Researcher: The target is endocuticle structural glycoprotein ABD-5 from Locusta migratoria: QTGKDATIVELTNDNDGLGQYNFAYRTSDGIARQEQGALKNAGSENEALEVQGSYTYKGVDGKDYTVTFVANENGYQPRVQS

The starting minibinder is: SEAKELLEKDWPLFRQFLKKSGSISKEDLINIAFNFQQTQIVARAGGLSPKEQKAFRRAFRKAVKEKARTAEEVVEIGEEFIKLAQ

Predicted complex (target, then binder):
Amino acid sequence: QTGKDATIVELTNDNDGLGQYNFAYRTSDGIARQEQGALKNAGSENEALEVQGSYTYKGVDGKDYTVTFVANENGYQPRVQS
Amino acid sequence: SEAKELLEKDWPLFRQFLKKSGSISKEDLINIAFNFQQTQIVARAGGLSPKEQKAFRRAFRKAVKEKARTAEEVVEIGEEFIKLAQ
């Protein structure tokens, strides 16, 4: 709606320095995201990042829609929730 | 496909977040942008083996450390890497 005037109402940001992280944020106008990532098989030839998370947006109908996802070596795997 | 459409919706929302992030420290924003774009590399640069993906993530981290002073610059660097991977 009045996106230029929106403020940050939630923020977390954590990293362990070893490939694991999580962050989350939420704006007062309904944008939200959280994700956590970790390395699978760290240090090996098969090392791969796997991320699990979600984001939320306000649709044109005024309702909140949430997408959850996994992103890994098999690509992007989302699911829409209402 | 539905997955591609949802990815294309995801990315602009991150840009909107950046425009609203004035209260967040530069350090936090850079870290968040780095991890967001690392996820975009994994999600959008399909076809990379784990070894190739590891090499791309390492190169991306190095480029960010050397060149990026803002979260917006991290995003721009990440987009360049995704183009190279495609």

Modeller: Every structure and effect on binding here is computed, not measured.

Researcher: Is K20F with F36M enhancing, neutral or detrimental for affinity?

Modeller: Predicted neutral. In binder helix 1, Phe20 gives up lysine's salt bridge to the target's Asp29 but gains packing against Thr7 and Ile8, perhaps an even trade. In helix 2, Met36 keeps the contact with target Arg33 and adds Phe23. The starting sequence remains the working design.

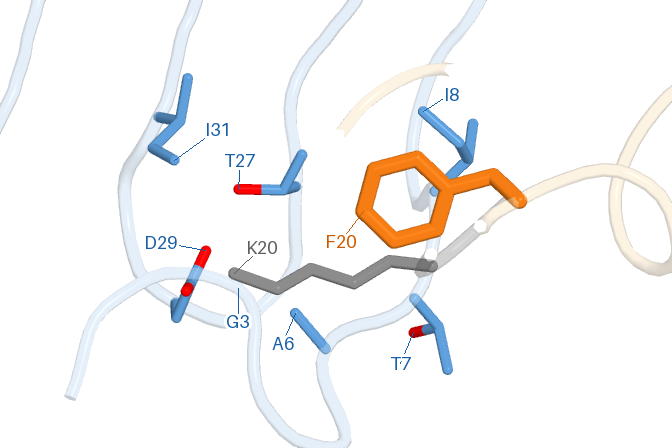
K20F near target Ile8, Thr27 and Asp29, with the old side chain gray, the new one orange and target residues blue. Each close-up shows one of several predicted models, with close polar atoms joined by dashes; the description keeps to bonds found in a majority of the models.

Researcher: Is L13M with I32L harmful or helpful?

Modeller: Very harmful, by prediction. Leu13 in helix 1 lies against the target's Ile31, Tyr55 and Tyr57, whereas methionine retains only Tyr57. Leu32 in helix 2 keeps isoleucine's partners, target Asn13 and Phe23. Lost hydrophobic packing at 13 is a plausible cause.

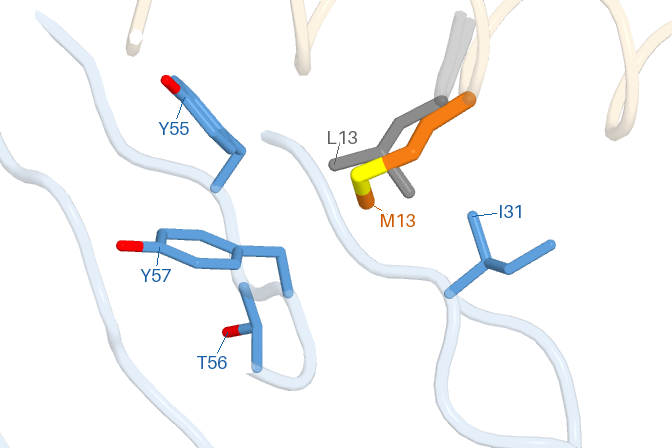
L13M beside target Ile31, Tyr55 and Tyr57.

Researcher: Would you rate Q16H with D28S positive, negative or null?

Modeller: Null, most likely. His16 in helix 1 keeps the contact with target Ile31 and adds a hydrogen bond to Asp29, which loses its salt bridge to binder Lys20. Ser28 in helix 2 drops aspartate's hydrogen bond to target Asn13. These polar changes may offset each other.

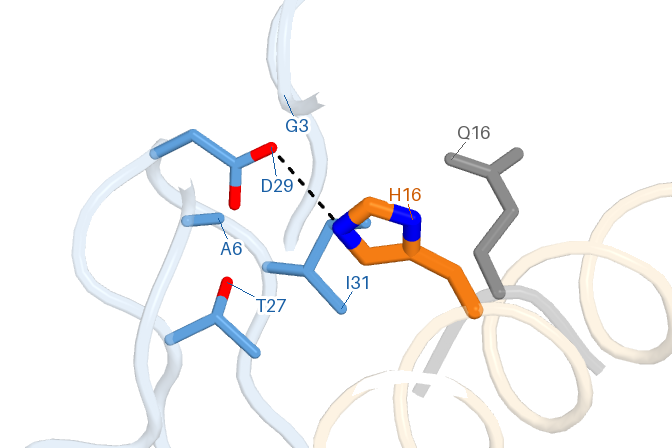
Q16H near target Gly3, Asp29 and Ile31.

Researcher: Were the binder to carry K20R and K54Q, how would it fare?

Modeller: Likely on par with the working design. Arg20 preserves lysine's packing and its salt bridge to target Asp29. In helix 3, Gln54 exchanges a salt bridge with target Glu47 for backbone hydrogen bonds to Glu45 and Glu47.

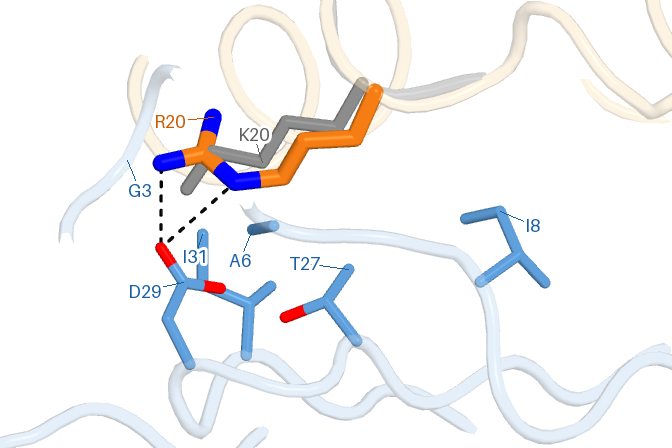
K20R near target Ala6, Thr27 and Asp29.

Researcher: How would you classify F17H with P50A?

Modeller: Strongly detrimental in the prediction. Phe17 in helix 1 rests on the target's Ile8 and Tyr25; the smaller, more polar histidine leaves Tyr25 for Thr27. Ala50 in helix 3 still meets target Asn46, as proline does, so suspicion falls on position 17.

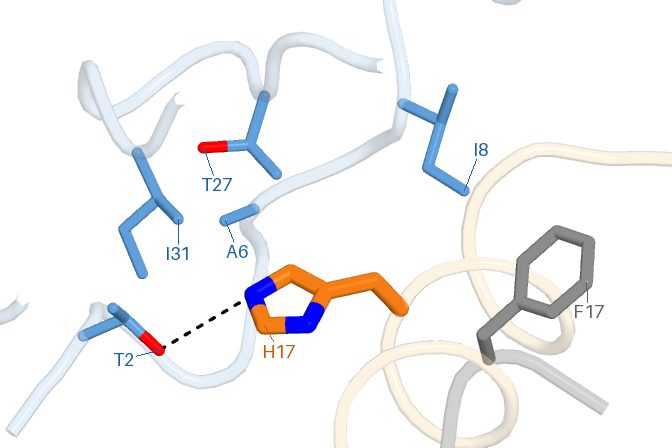
F17H near target Ile8 and Thr27, with the old binder laid onto the new pose.

Researcher: Do F14R and F17Y together help or harm?

Modeller: They are predicted to harm it greatly. Phe14 in helix 1 contacts target Tyr25; arginine instead forms a salt bridge with Glu35 but lies near the like-charged Arg33. Tyr17 keeps phenylalanine's partners and adds Thr27 and Ile31. Charge repulsion or a poorly accommodated hydroxyl could be responsible.

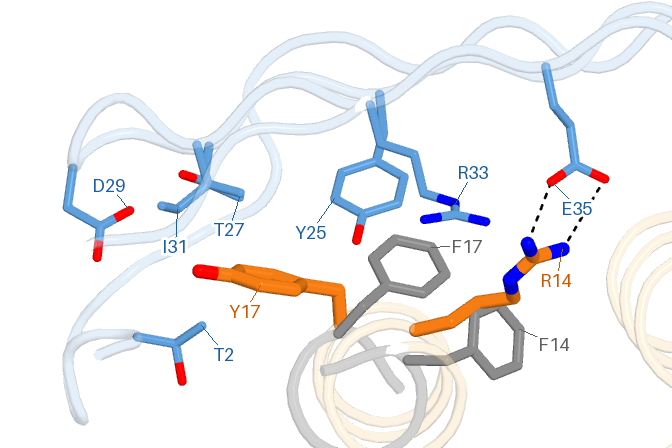
F17Y and F14R near target Tyr25, Arg33 and Glu35.

Researcher: How do you rate F14R with F17Q?

Modeller: Strongly negative, most likely. The pose shifts, with Arg14 hydrogen-bonding to target Tyr25 and Gln17 to the backbone of Gly3 and Ala6. These bonds apparently cannot replace the packing of both phenylalanines.

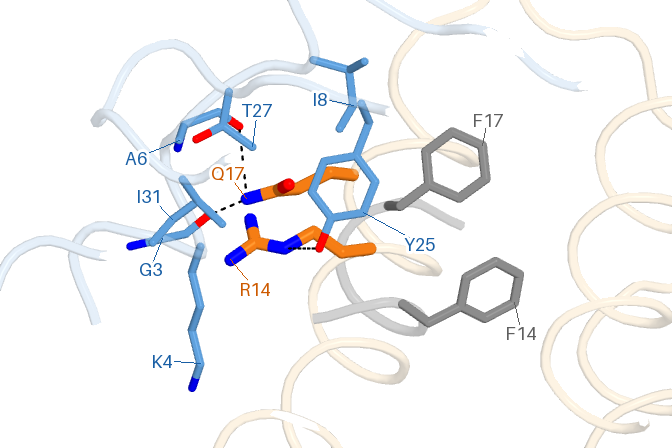
F17Q and F14R near target Gly3, Ala6 and Tyr25, with the old binder laid onto the new pose.

Researcher: How would a mutant with K9A and K54E fare?

Modeller: Likely level with the working design. Ala9 in helix 1 loses lysine's contact with target Tyr57, and Glu54 replaces the salt bridge to Glu47 with a like-charge encounter. Neither lysine seems essential, though new contact between binder Gln53 and target Glu73 may compensate.

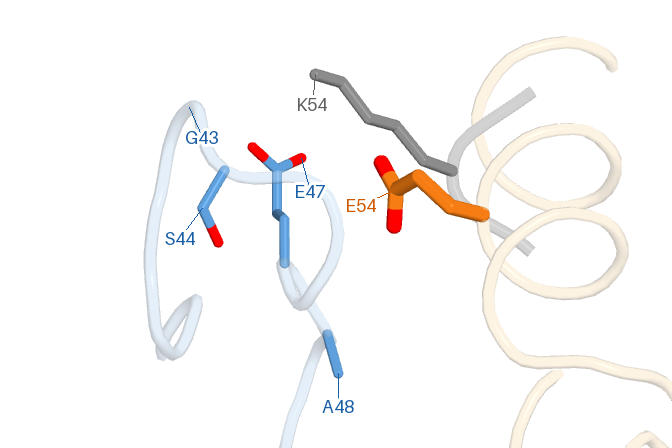
K54E near target Ser44 and Glu47.

Researcher: What class does F14V with I32K fall into?

Modeller: Severely detrimental, as modelled. No reliable pose emerges, so new contacts cannot be read. Valine shrinks the binder's contact residue for target Tyr25, and lysine puts a charge where isoleucine meets Phe23. Either could disrupt hydrophobic packing.

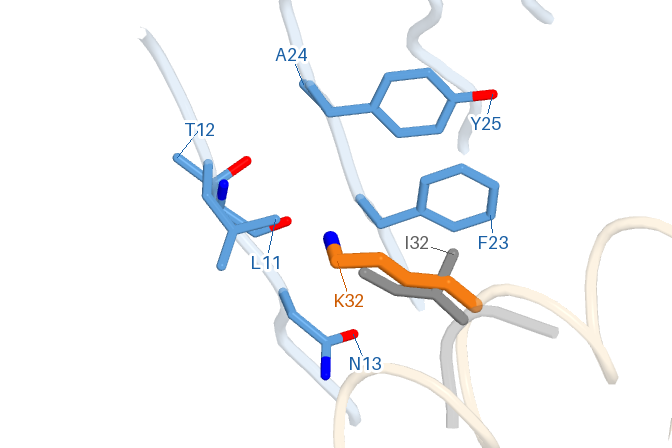
I32K near target Asn13 and Phe23, with the mutant laid onto the earlier pose.

Researcher: Is L6R with S21F helpful or harmful?

Modeller: Predicted harmful. Leu6 in helix 1 nestles against the target's Val67, Pro78 and Val80. Arginine keeps the backbone hydrogen bond to Tyr55 but loses Val67, and its charge probably suits this nonpolar patch poorly. Loop residue 21 goes from grazing target Ile8 to covering Ala6, Thr7, Ile8 and Thr27, without rescuing the mutant.

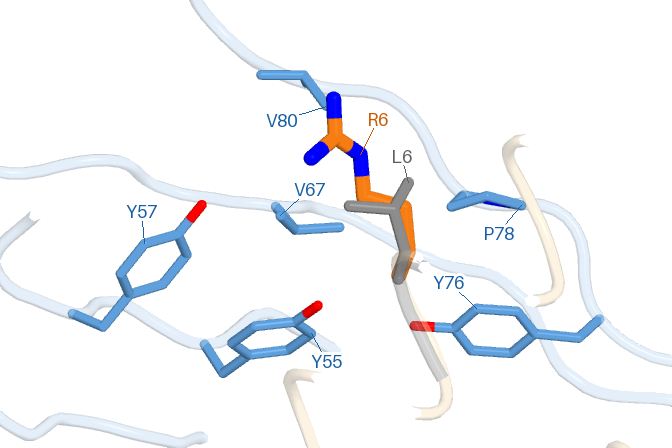
L6R beside target Val67, Pro78 and Val80.

Researcher: What rating does K20L with I32M get?

Modeller: Null, most likely. Leu20 trades the salt bridge with target Asp29 for hydrophobic contact with Ile8. Met32 keeps the target's Asn13 and Phe23 and also reaches Leu11 and Tyr25, but the broader packing brings no evident gain.

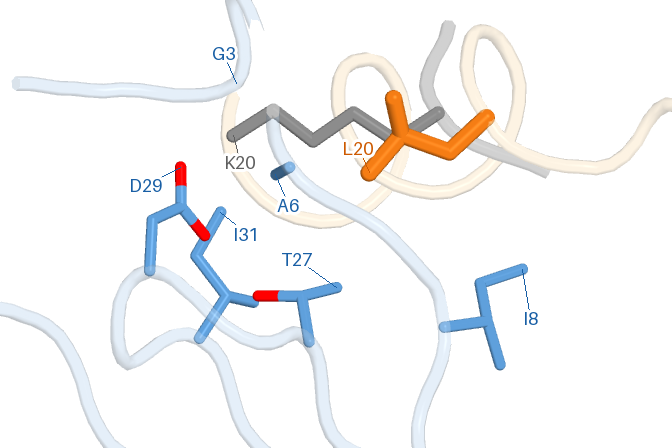
K20L near target Ile8, Thr27 and Asp29.

Researcher: And if the binder carried K20L and Q38R?

Modeller: Likely better, and this becomes the working design. Leu20 again meets target Ile8, while Arg38 in helix 2 lies against Leu49 as glutamine does. Binder Phe17 gains target Leu11, and Gln53 bonds to Glu73's backbone. Fuller hydrophobic packing may help, but neither substitution is isolated.

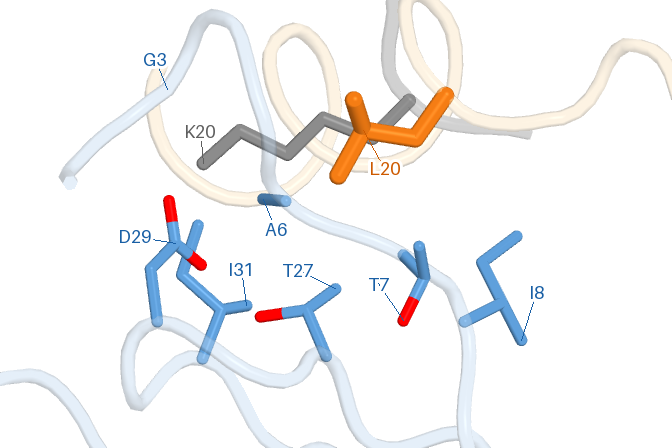
K20L beside target Ala6, Ile8 and Thr27.

Researcher: Is F17H with G46T enhancing, neutral or detrimental?

Modeller: Predicted to be strongly detrimental. His17 hydrogen-bonds to target Tyr25 but loses Ile8 and Leu11, again suggesting a need for a nonpolar ring. Thr46 gains contact with target Asn74, though replacing a flexible loop glycine could carry its own cost.

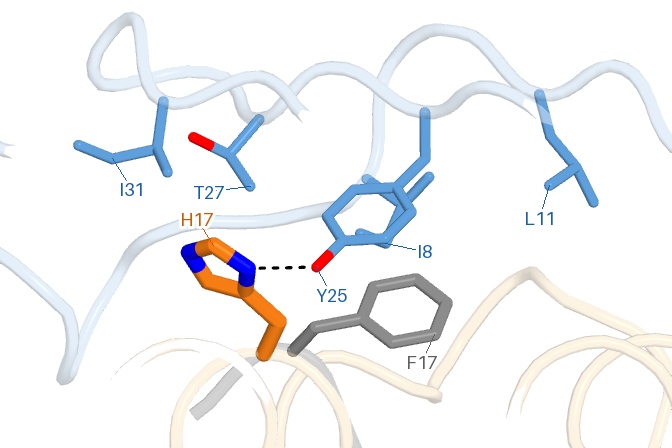
F17H near target Ile8, Leu11 and Tyr25.

Researcher: Would R38W with P50Y harm or help?

Modeller: Harm, according to the prediction. Trp38 only brushes target Leu49, and neighbouring binder Thr39 loses its hydrogen bonds to Tyr21 and Glu35. Tyr50 gains a bond to target Glu47's backbone and contact with Ala48, apparently too little to offset the disturbance in helix 2.

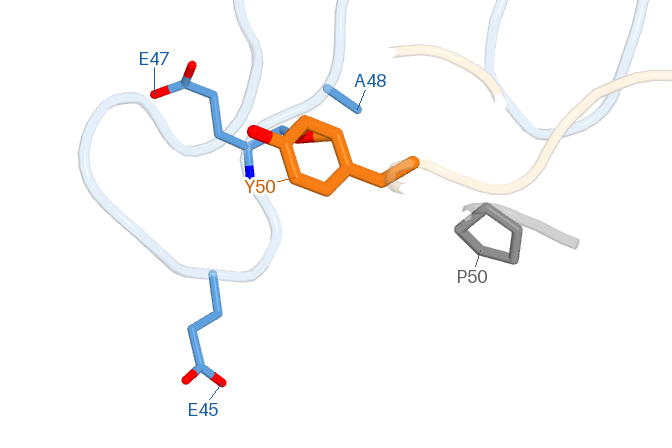
P50Y near target Glu47 and Ala48.

Researcher: Is L7P with Q53V positive, negative or null?

Modeller: Very negative, most likely, with no trustworthy pose. Proline may distort helix 1 where Leu7 meets target Tyr76. In helix 3, valine lacks the amide that lets Gln53 bond to the backbone of target Glu73.

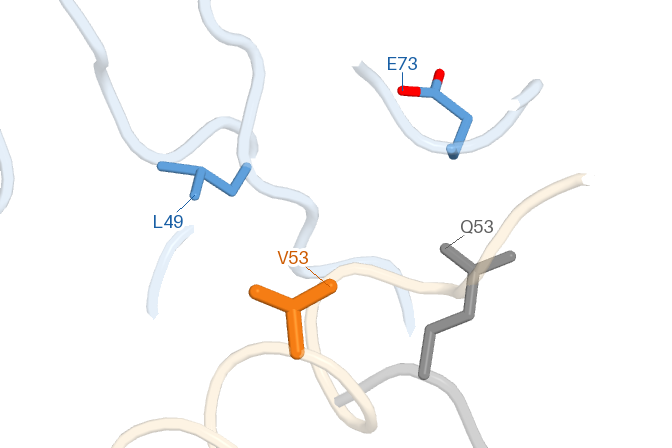
Q53V near target Leu49 and Glu73, with the mutant laid onto the earlier pose.

Researcher: How would K9W with R38T compare?

Modeller: Likely much the same as the working design. Trp9 extends lysine's contact with target Tyr57 to Tyr55, while the short Thr38 scarcely reaches Leu49. Gain and loss may cancel.

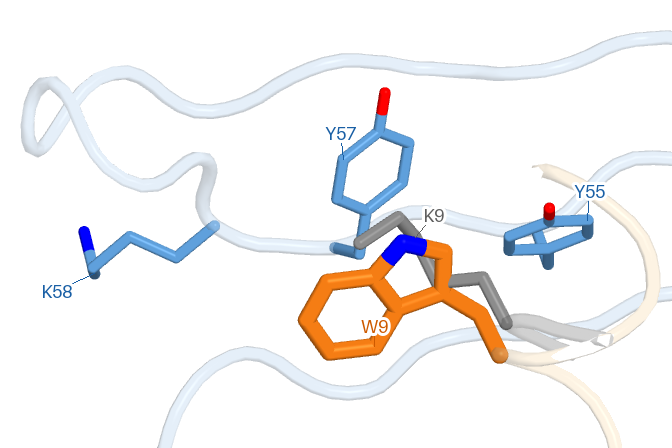
K9W beside target Tyr55 and Tyr57.

Researcher: How do you classify L13I with F17D?

Modeller: Strongly detrimental, as computed. Ile13 keeps the target's Tyr55 and Tyr57 but loses Ile31. Asp17 hydrogen-bonds to Tyr25 yet abandons Ile8 and Leu11, and binder Leu20 also leaves Ile8. Hydrophobic packing along helix 1 appears to unravel.

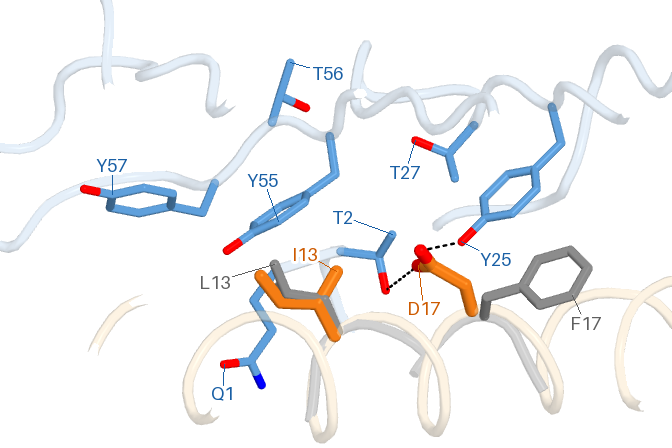
L13I and F17D near target Tyr25, Tyr55 and Tyr57.

Researcher: Is F36Y with P50L harmful or helpful?

Modeller: Predicted helpful, so both enter the working design. Tyr36 keeps phenylalanine's contact with target Arg33. Leu50 reaches the target's Asn46 and Glu73, where proline only skims Glu47. Binder Gln16 gains hydrogen bonds to target Gly3 and Asp29, and Ala43 a backbone bond to Tyr76. Better seating against the loops may contribute, though the substitutions' shares cannot be separated.

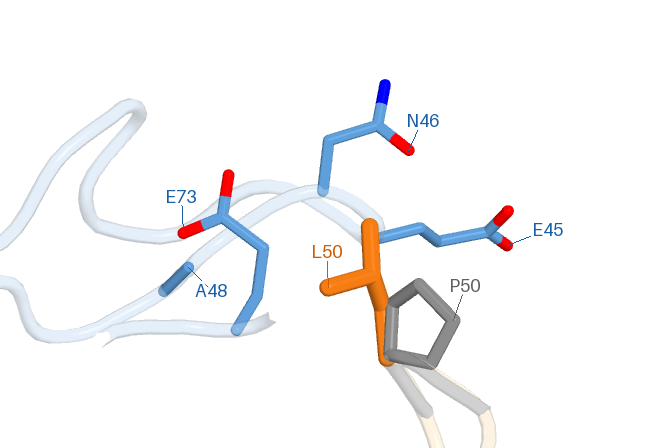
P50L near target Asn46 and Glu73.

Researcher: Which design is best overall?

Modeller: The one carrying K20L, F36Y, Q38R and P50L, predicted to be far better than the start and with a confidently modelled interface: SEAKELLEKDWPLFRQFLKLSGSISKEDLINIAFNYQRTQIVARAGGLSLKEQKAFRRAFRKAVKEKARTAEEVVEIGEEFIKLAQ

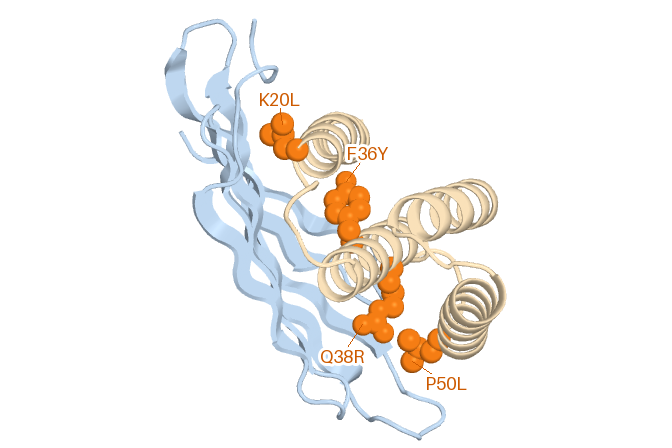
The final complex, with the target pale blue, the binder pale orange and side chains that differ from the start as orange spheres.

Researcher: What does this target want from a binder?

Modeller: The predictions favor hydrophobic side chains against its strands, although paired substitutions make each position's role an inference. In helix 1, that means Leu6 on the target's Val67, Pro78 and Val80; Leu13 on Ile31, Tyr55 and Tyr57; and Phe17 on Ile8, Leu11 and Tyr25. Every mutant altering binder Leu13, Phe14 or Phe17 fares far worse, though Phe14 has no target contact in the final model.

They also favor isoleucine or methionine at binder position 32 against target Phe23, and preserving Thr39's hydrogen bonds to the target's Tyr21 and Glu35. Leu20 with Arg38, and Tyr36 with Leu50, are favored as pairs, while binder positions 9, 20 and 54 tolerate variety. The predictions argue against charges on the hydrophobic patches, proline within helix 1, and trading the ring packing at 17 for hydrogen bonds.